Nanobody substitutions against an Lrp/AsnC family regulator, trial by trial

The target is an Lrp/AsnC family transcriptional regulator from the TACK group, possibly a single domain of it.

Target, numbered sequentially: MVVKAYILVTLTPGSERKVCRKIAENEEVVEVSELYGEYDALLQVRVSNLRELDTFITDKIRSLPDVYLTSTMIVAKQYKGDR

Starting binder, a nanobody, also numbered sequentially along the chain: QVQLVESGGGLVQAGDSLRLSCAASGRPSSDSRMGWFRQALGKEREFVAVIFVSSGRTYYTDSVKGRFTISRDNAKNTVYLQMNSLKPEDTAVYYCARWGNLYDSNGNPLKKADYWGQGTQVTVSS

Here is the predicted structure of the unmutated complex.
Amino acid sequence: MVVKAYILVTLTPGSERKVCRKIAENEEVVEVSELYGEYDALLQVRVSNLRELDTFITDKIRSLPDVYLTSTMIVAKQYKGDR
Amino acid sequence: QVQLVESGGGLVQAGDSLRLSCAASGRPSSDSRMGWFRQALGKEREFVAVIFVSSGRTYYTDSVKGRFTISRDNAKNTVYLQMNSLKPEDTAVYYCARWGNLYDSNGNPLKKADYWGQGTQVTVSS
């Protein structure tokens, strides 16, 4: 079973490239997109279960000193993507 | 260009209140955020509070929730940090920050903008 999630993050101003590259090093991360707007990046992540998702966010994302907000959205159903 | 000028720092006693101000020159974009970070001696700079300009939403680091309030005066392009029930661990240089996207006259994003003030010292004695 695969759990897919999107995580919006806000970052210390000026740290975006450094932090996004570091986040992208994690195997759980399918994609990191730097954003215009109120949030600074969007993470697409894939894990085996919700416990692993929580552990990943806590240990790999929120542990970063330049990440100060995260908003997690778990994929309920996907259209066009995995068929 | 945006310039940020902090004021309101000083020496106070534990339990006192203090109000920091950050005046921004220049015009913020609709997606701007304004906020406060602090750096204590020998520590990394840490997030304190943020206000989102468009929505007015606010967020705080856990150690200041219930004691600090961030607010904004749209007419003066100024953000405030009301600090109540101050503790010695609140001692730090407080930096105002503004960040978000800049847009051209057609509404296309130009670049991300990151602006920091020079900082104001807050010292809380026991």

Every structure and every effect described here was computed from modelled interfaces; none was measured in an experiment.

1. The first trial makes two substitutions in the binder's CDR3 loop, p.Asn101Asp and p.Ala113Glu. The modelled interface improves greatly, and both become part of the baseline. The starting design has no confidently predicted binding arrangement, so there are no reliable earlier contacts to compare. In the new model, the binder's Asp101 lies against the target's Tyr36, and its side chain hydrogen-bonds to the backbone of Gly37. Glu113 makes no lasting contact. Asp101 may help because its acidic side chain can hydrogen-bond to an exposed backbone, but the trial does not separate the two changes.

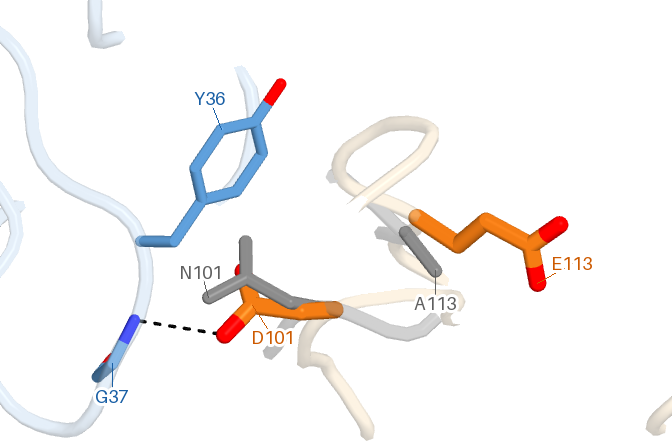
Close-up of p.Asn101Asp and p.Ala113Glu near target residues Tyr36 and Gly37, with the old side chains gray, the new ones orange and the target's residues blue. Each close-up shows one of several predicted models, with close polar atoms joined by dashes; a bond that most other predictions lack is treated as absent in the text.

2. Next come p.Phe52Tyr in CDR2 and p.Asp114Asn in CDR3. By the model, this version is more likely to bind, a plain gain, and it becomes the baseline. The contacts hardly change: residue 52 rests on the target's Glu38 before and after, and residue 114 stays against Pro13. One possible reason is that Tyr keeps the aromatic ring of Phe and adds a polar hydroxyl, which suits an acidic neighbor such as Glu38. Asn114 also removes a negative charge, and the two effects cannot be told apart.

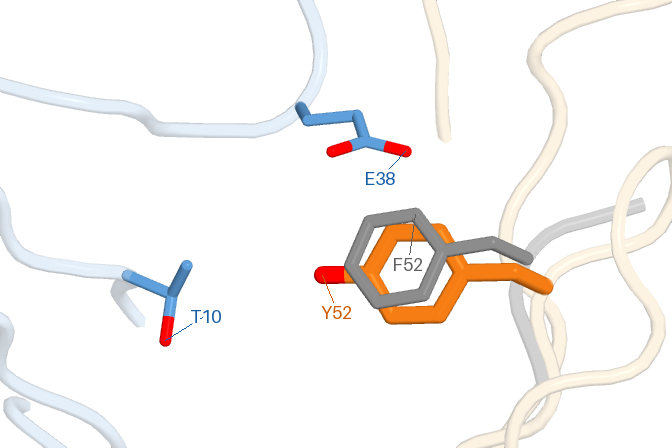
Close-up of p.Phe52Tyr, with target residues Thr10 and Glu38.

3. This trial combines p.Arg33His in CDR1 with p.Val50Trp in CDR2. The modelled interaction gets much weaker, so the baseline stays. There, Arg33 hydrogen-bonds to the backbone of the target's Gly37 and Glu38 and forms a salt bridge with Asp40, while Val50 only grazes Tyr68. The variant has no confident binding arrangement, so its new contacts cannot be read. His is smaller than Arg and less reliably charged, which may make it a poor partner for Asp40; the bulky Trp50 could also be to blame.

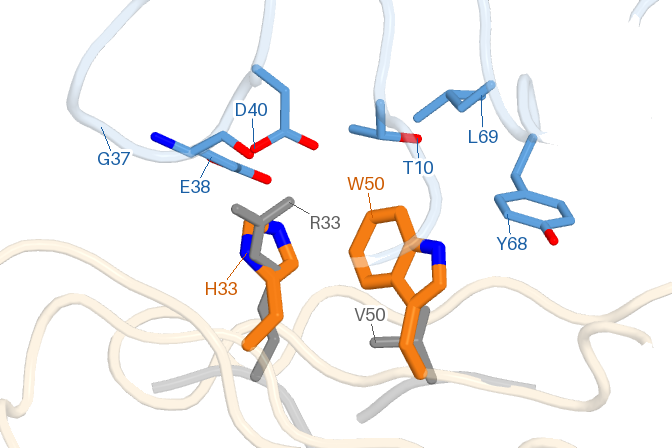
Close-up of p.Arg33His and p.Val50Trp, with target residues Thr10, Gly37, Glu38, Asp40, Tyr68 and Leu69.

4. Four substitutions go in together: p.Tyr52His in CDR2, and p.Tyr103Phe, p.Lys111Thr and p.Asn114Gln in CDR3. The modelled interface deteriorates badly and the baseline is kept. Yet His52 still lies on the target's Glu38 and even gains a hydrogen bond to it. Gln114 stays on Pro13, and Thr111 touches Tyr36 as lightly as Lys111 did. The losses are Tyr103's slight contact with Tyr36 and Gly37, and the packing of the binder's framework residue Glu44 on Pro65. These small changes do not account for so large a drop.

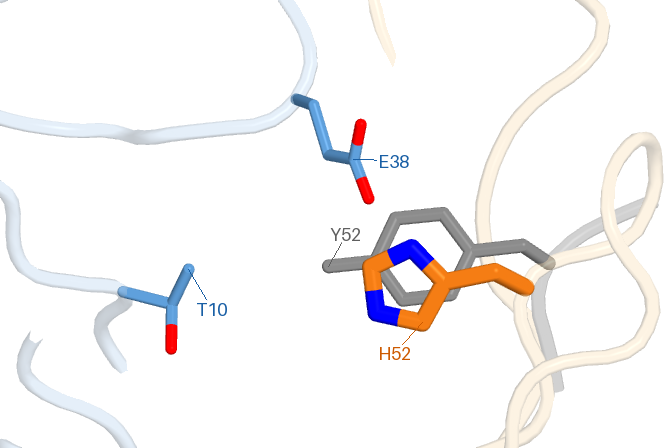
Close-up of p.Tyr52His, with target residues Thr10 and Glu38.

5. Here p.Arg33Ser in CDR1 is paired with p.Tyr59Gln in CDR2. The variant is much less likely to bind, by the model, and the baseline stands. In it, Arg33 holds the backbone of the target's Gly37 and Glu38 and pairs with Asp40, while Tyr59 covers Leu69. With both replaced, no confident arrangement remains. Ser is short and uncharged, so it cannot form the salt bridge with Asp40, though the share owed to Gln59 is unknown.

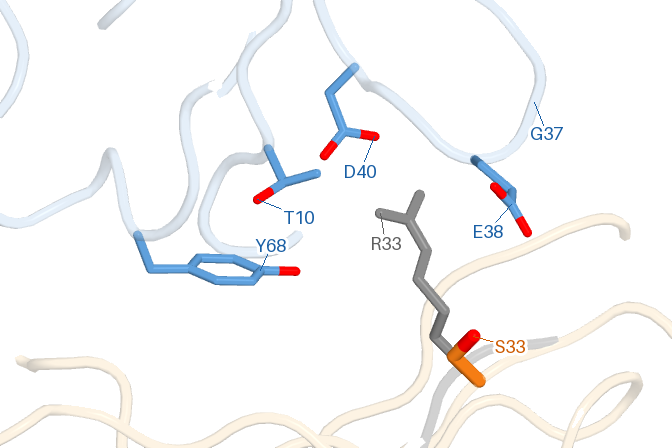
Close-up of p.Arg33Ser, laid onto the earlier design's pose, with target residues Thr10, Gly37, Glu38, Asp40 and Tyr68.

6. The pair is p.Tyr59Phe in CDR2 and p.Asp101Tyr in CDR3. The modelled interaction weakens greatly, leaving the baseline as it was. Phe59 still packs against the target's Leu69, and Tyr101 keeps both the contact with Tyr36 and the hydrogen bond to the backbone of Gly37. Elsewhere, the binder's Trp99 gains contact with Tyr68, and Lys112 trades its packing on Glu34 for a salt bridge with the same residue. Nothing in these contacts explains the size of the loss.

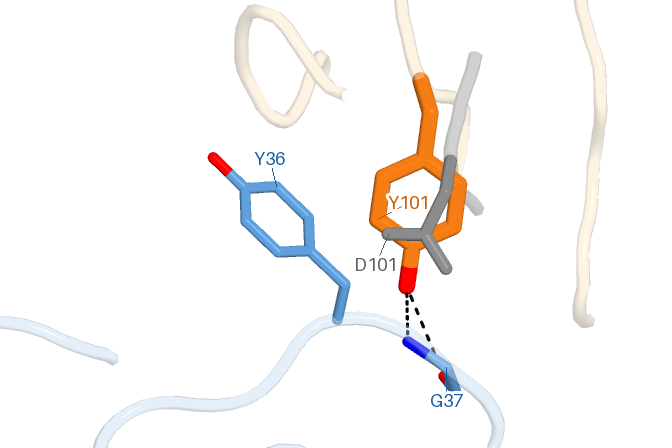
Close-up of p.Asp101Tyr, with target residues Tyr36 and Gly37.

7. Two CDR3 positions change, p.Ala97Trp and p.Pro109Asn. The modelled interface gets far worse, and neither substitution is carried forward. In the baseline, Ala97 lightly touches the target's Pro13 and Pro109 packs against Tyr36. The variant has no confident arrangement. Trp is far larger than Ala and may not fit at position 97, while Asn offers Tyr36 a more polar surface than Pro; the trial cannot say which matters more.

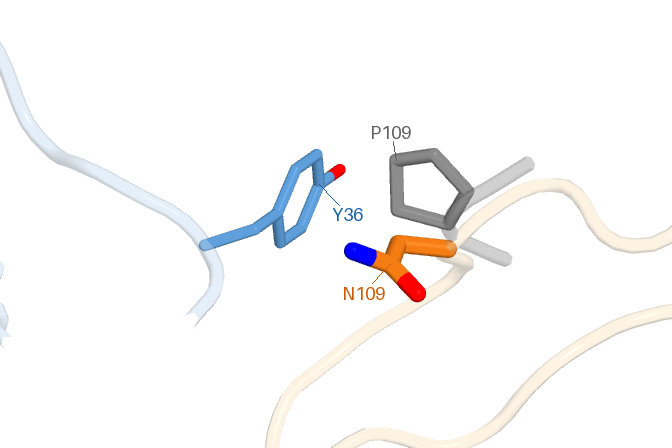
Close-up of p.Pro109Asn, with target residue Tyr36.

8. This set joins p.Arg33His in CDR1 to p.Pro109Leu, p.Lys111Leu and p.Lys112Tyr in CDR3. Binding becomes much less likely, by the model, and the baseline holds. Lys112 is well connected there: it packs on the target's Glu34 and Tyr36, hydrogen-bonds to the backbone of Leu35 and forms a salt bridge with Asp40. Arg33 also pairs with Asp40, Pro109 covers Tyr36, and Lys111 only brushes it. No confident arrangement survives. The variant removes two positive charges near an acidic patch and weakens a third, a likely but unproven cause.

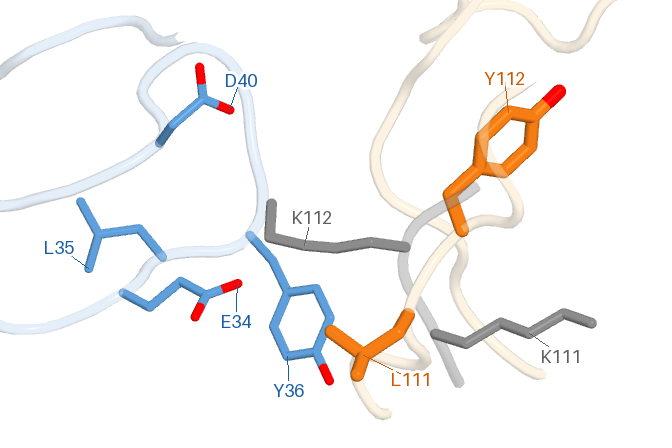
Close-up of p.Lys112Tyr and p.Lys111Leu, laid onto the earlier design's pose, with target residues Glu34, Leu35, Tyr36 and Asp40.

9. The substitutions are p.Pro28Ala and p.Ser32Ala in CDR1, p.Val53Leu in CDR2 and p.Leu110Val in CDR3. The modelled interface improves plainly, and all four join the baseline. Residues 28, 32 and 53 have no steady contact with the target before or after. Leu110 merely grazes Tyr36, whereas Val110 makes a hydrogen bond to it through its own backbone. Arg33 gives up its bond to the backbone of Gly37 but keeps those to Glu38 and Asp40. The new bond at 110 may contribute, though no single change can be credited.

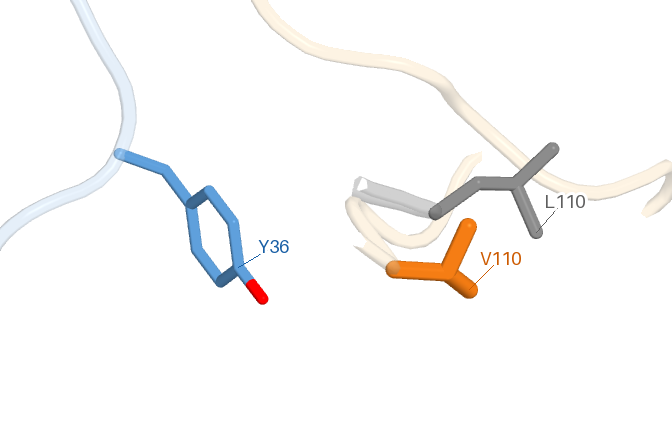
Close-up of p.Leu110Val, with target residue Tyr36.

10. In CDR3, p.Ala97His is combined with p.Pro109Gly. The modelled interaction becomes much weaker, so the baseline remains. His97 actually packs more fully on the target's Pro13 than Ala97 did. Gly109, however, only skims Tyr36, where Pro109 packed firmly, presumably because Gly has no side chain to cover the ring. Two framework contacts also vanish: Glu44 with Pro65, and Trp116 with Thr12.

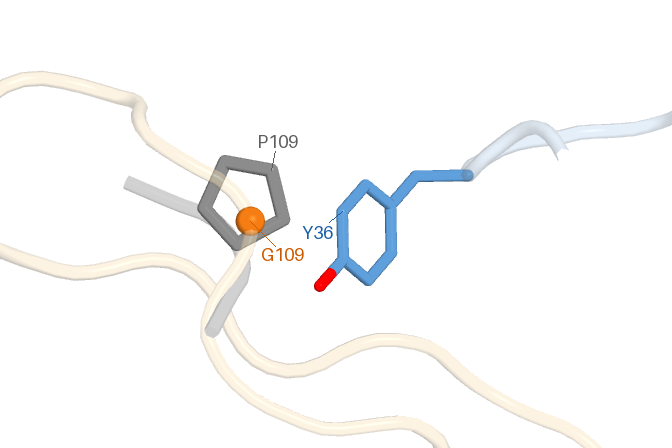
Close-up of p.Pro109Gly, with target residue Tyr36.

11. p.Tyr59Asn in CDR2 is tested with p.Asp101Tyr in CDR3. By the model, the variant is far less likely to bind, and the baseline is unchanged. Asn59 still reaches the target's Leu69, but it is smaller and more polar than Tyr, so it may cover that greasy side chain less well. Tyr101 packs on Tyr36 and Gly37 and keeps the hydrogen bond to Gly37's backbone. Meanwhile Lys112 swaps its salt bridge with Asp40 for one with Glu34.

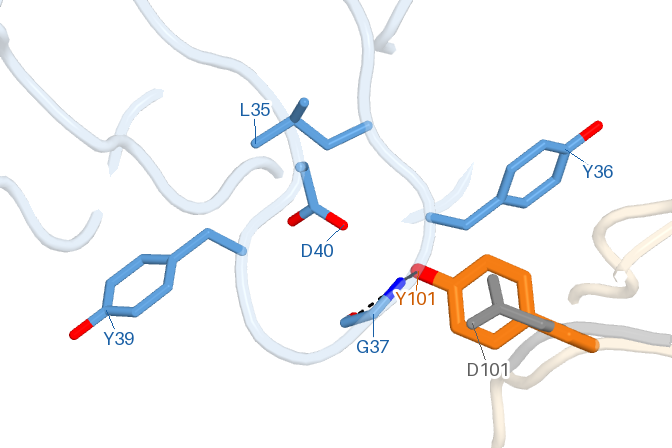
Close-up of p.Asp101Tyr, with target residues Leu35, Tyr36, Gly37, Tyr39 and Asp40.

12. Two arginines are replaced, by p.Arg33Lys in CDR1 and p.Arg57Met in CDR2. The modelled interface deteriorates plainly, and the baseline stays. Lys33 keeps the hydrogen bond to the backbone of the target's Glu38 but loses the salt bridge with Asp40. Arg57 had its own salt bridge with Glu38; Met is uncharged, cannot replace it, and makes no steady contact. Losing two charge pairs is a reasonable explanation.

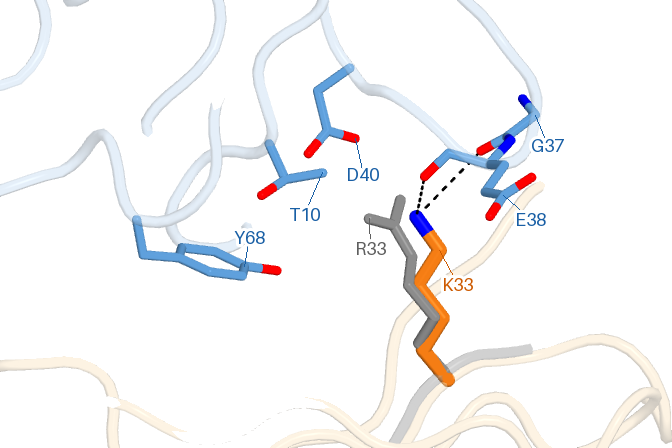
Close-up of p.Arg33Lys, with target residues Thr10, Gly37, Glu38, Asp40 and Tyr68.

13. p.Ala32Ser in CDR1, which restores the starting residue, comes with p.Gly100Gln in CDR3. The modelled interaction is plainly weaker, and neither is kept. None of the four side chains involved, old or new, holds a steady contact with the target, so the contacts give no reason for the result.

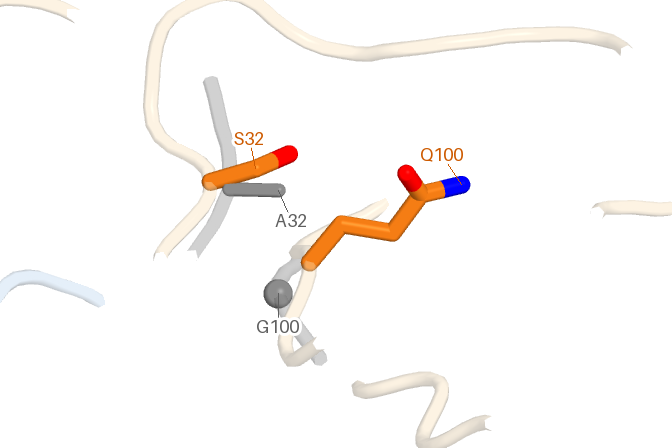
Close-up of p.Ala32Ser and p.Gly100Gln, with no target residue close enough to be drawn.

14. p.Tyr52Phe in CDR2 joins p.Asp101Glu, p.Lys111Asp and p.Asn114Thr in CDR3. Binding is less likely, by the model, a plain loss that leaves the baseline in place. Phe52 still lies on the target's Glu38, but without Tyr's hydroxyl it loses the hydrogen bond to that residue's backbone, a plausible part of the cause. Glu101 repeats Asp101's contacts with Tyr36 and Gly37, Asp111 still grazes Tyr36, and Thr114 stays on Pro13. Arg33 and Lys112 even gain bonds, to Gly37's backbone and to Glu34.

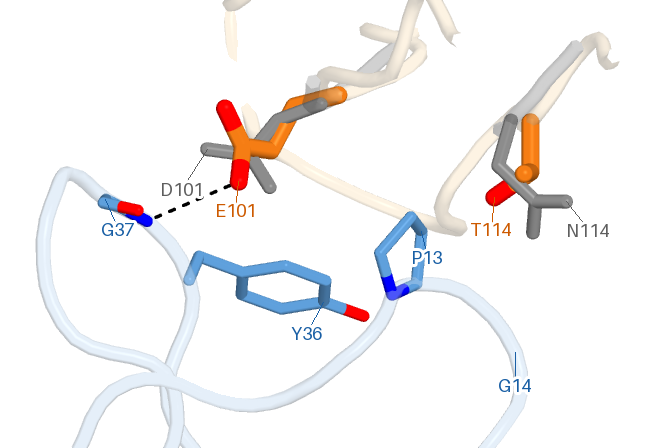
Close-up of p.Asp101Glu and p.Asn114Thr, with target residues Pro13, Gly14, Tyr36 and Gly37.

15. Two basic residues are exchanged for other basic ones, p.Arg33Lys in CDR1 and p.Lys112Arg in CDR3. The modelled interface still gets plainly worse, so the baseline is retained. Lys33 preserves both the bond to the backbone of the target's Glu38 and the salt bridge with Asp40. Arg112 pairs with Glu16 and Glu34 instead, giving up Asp40 and the backbone of Leu35. Positive charge alone seems insufficient; the larger Arg may not fit the place Lys112 occupies.

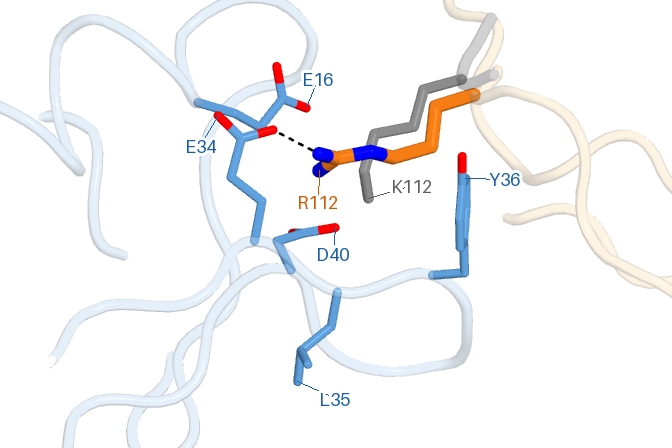
Close-up of p.Lys112Arg, with target residues Glu16, Glu34, Leu35, Tyr36 and Asp40.

16. The substitutions are p.Arg57Lys in CDR2 and p.Trp99Phe, p.Asp101Met and p.Val110Tyr in CDR3. The modelled interaction weakens greatly, and the baseline is untouched. Lys57 loses the salt bridge with the target's Glu38. Met101 packs on Tyr36 and Gly37, but its nonpolar side chain drops the hydrogen bond to Gly37's backbone, which may contribute. Phe99 stays on Pro13 and adds Tyr68, and Tyr110 keeps its backbone bond to Tyr36. New bonds from Arg33 to Tyr68 and Lys112 to Glu16 do not make up the difference.

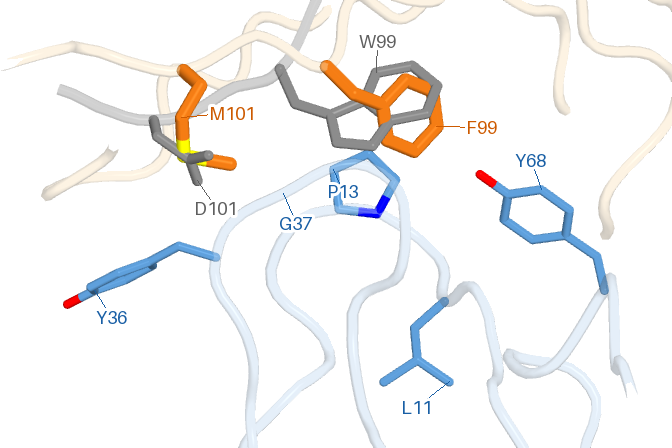
Close-up of p.Trp99Phe and p.Asp101Met, with target residues Leu11, Pro13, Tyr36, Gly37 and Tyr68.

17. p.Tyr59Gln in CDR2 is paired with p.Pro109Thr in CDR3. By the model, the variant is plainly less likely to bind, and the baseline stays. Gln59 still packs on the target's Leu69, and Thr109 on Tyr36, so the list of contacts is unchanged. Both newcomers are more polar than the residues they replace, which may make them poorer cover for these surfaces.

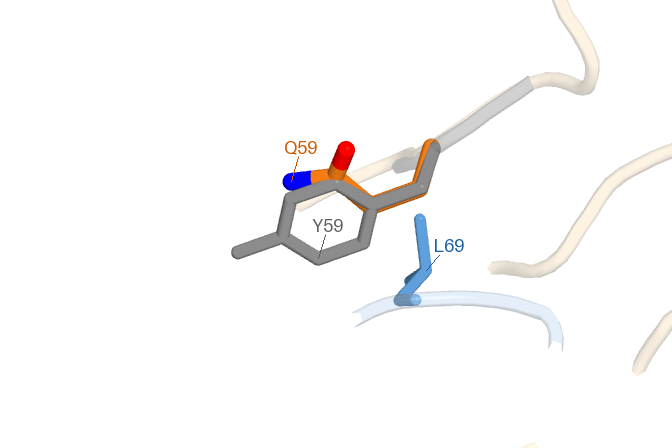
Close-up of p.Tyr59Gln, with target residue Leu69.

18. The last pair is p.Arg33Asn in CDR1 and p.Tyr59Phe in CDR2. The modelled interface deteriorates plainly, and neither is adopted. Asn33 makes no steady contact: it is neutral, so the salt bridge with the target's Asp40 goes, and the bond to Glu38's backbone goes too. Tyr52 also loses its bond to that backbone. Phe59 still covers Leu69, so the loss of Arg33 is the likelier cause.

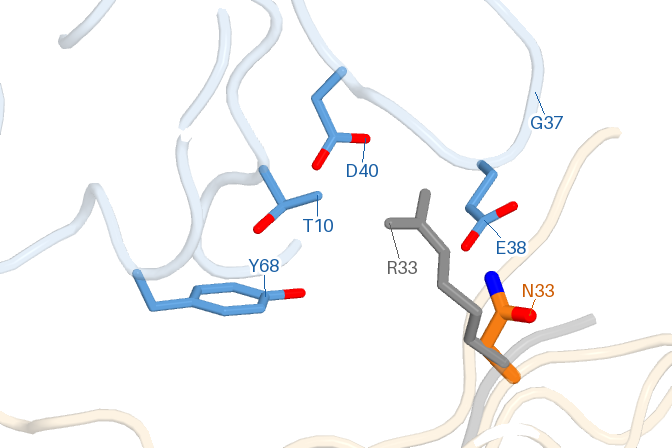
Close-up of p.Arg33Asn, with target residues Thr10, Gly37, Glu38, Asp40 and Tyr68.

The overall best is therefore the baseline set in trial 9, which carries the substitutions of trials 1, 2 and 9 and has a far stronger modelled interaction than the start.

Final binder: QVQLVESGGGLVQAGDSLRLSCAASGRASSDARMGWFRQALGKEREFVAVIYLSSGRTYYTDSVKGRFTISRDNAKNTVYLQMNSLKPEDTAVYYCARWGDLYDSNGNPVKKENYWGQGTQVTVSS

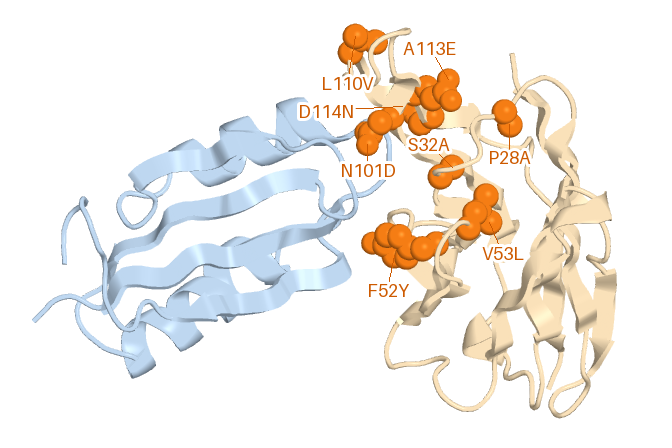
The whole final complex, with the target pale blue, the binder pale orange and the side chains that differ from the start shown as orange spheres.

What does this target want from a binder? The predictions favor basic side chains facing its acidic residues: Arg33 toward Asp40 and the backbone of Glu38, Arg57 toward Glu38, and Lys112 toward Glu34, Asp40 and the backbone of Leu35. Every replacement tried at these positions falls in a losing trial, including swaps between Lys and Arg, so both charge and fit appear to matter.

Around the target's Tyr36 and Gly37, the predictions favor Asp101, Pro109 and the backbone bond of Val110. Tyr, Glu and Met at 101 all appear in weaker variants, as do Asn, Leu, Gly and Thr at 109. Tyr52 is favored over Phe or His beside Glu38, and Tyr59 over Phe, Asn or Gln on Leu69. Trp99 and Asn114 sit on Pro13, while framework residues Phe37, Glu44, Phe47 and Trp116 support the edges.

The things to avoid are losing the basic residues, shrinking Pro109, and crowding position 97. Every trial changes several residues at once, so these remain leanings rather than rules, and some losses have no visible cause in the contacts.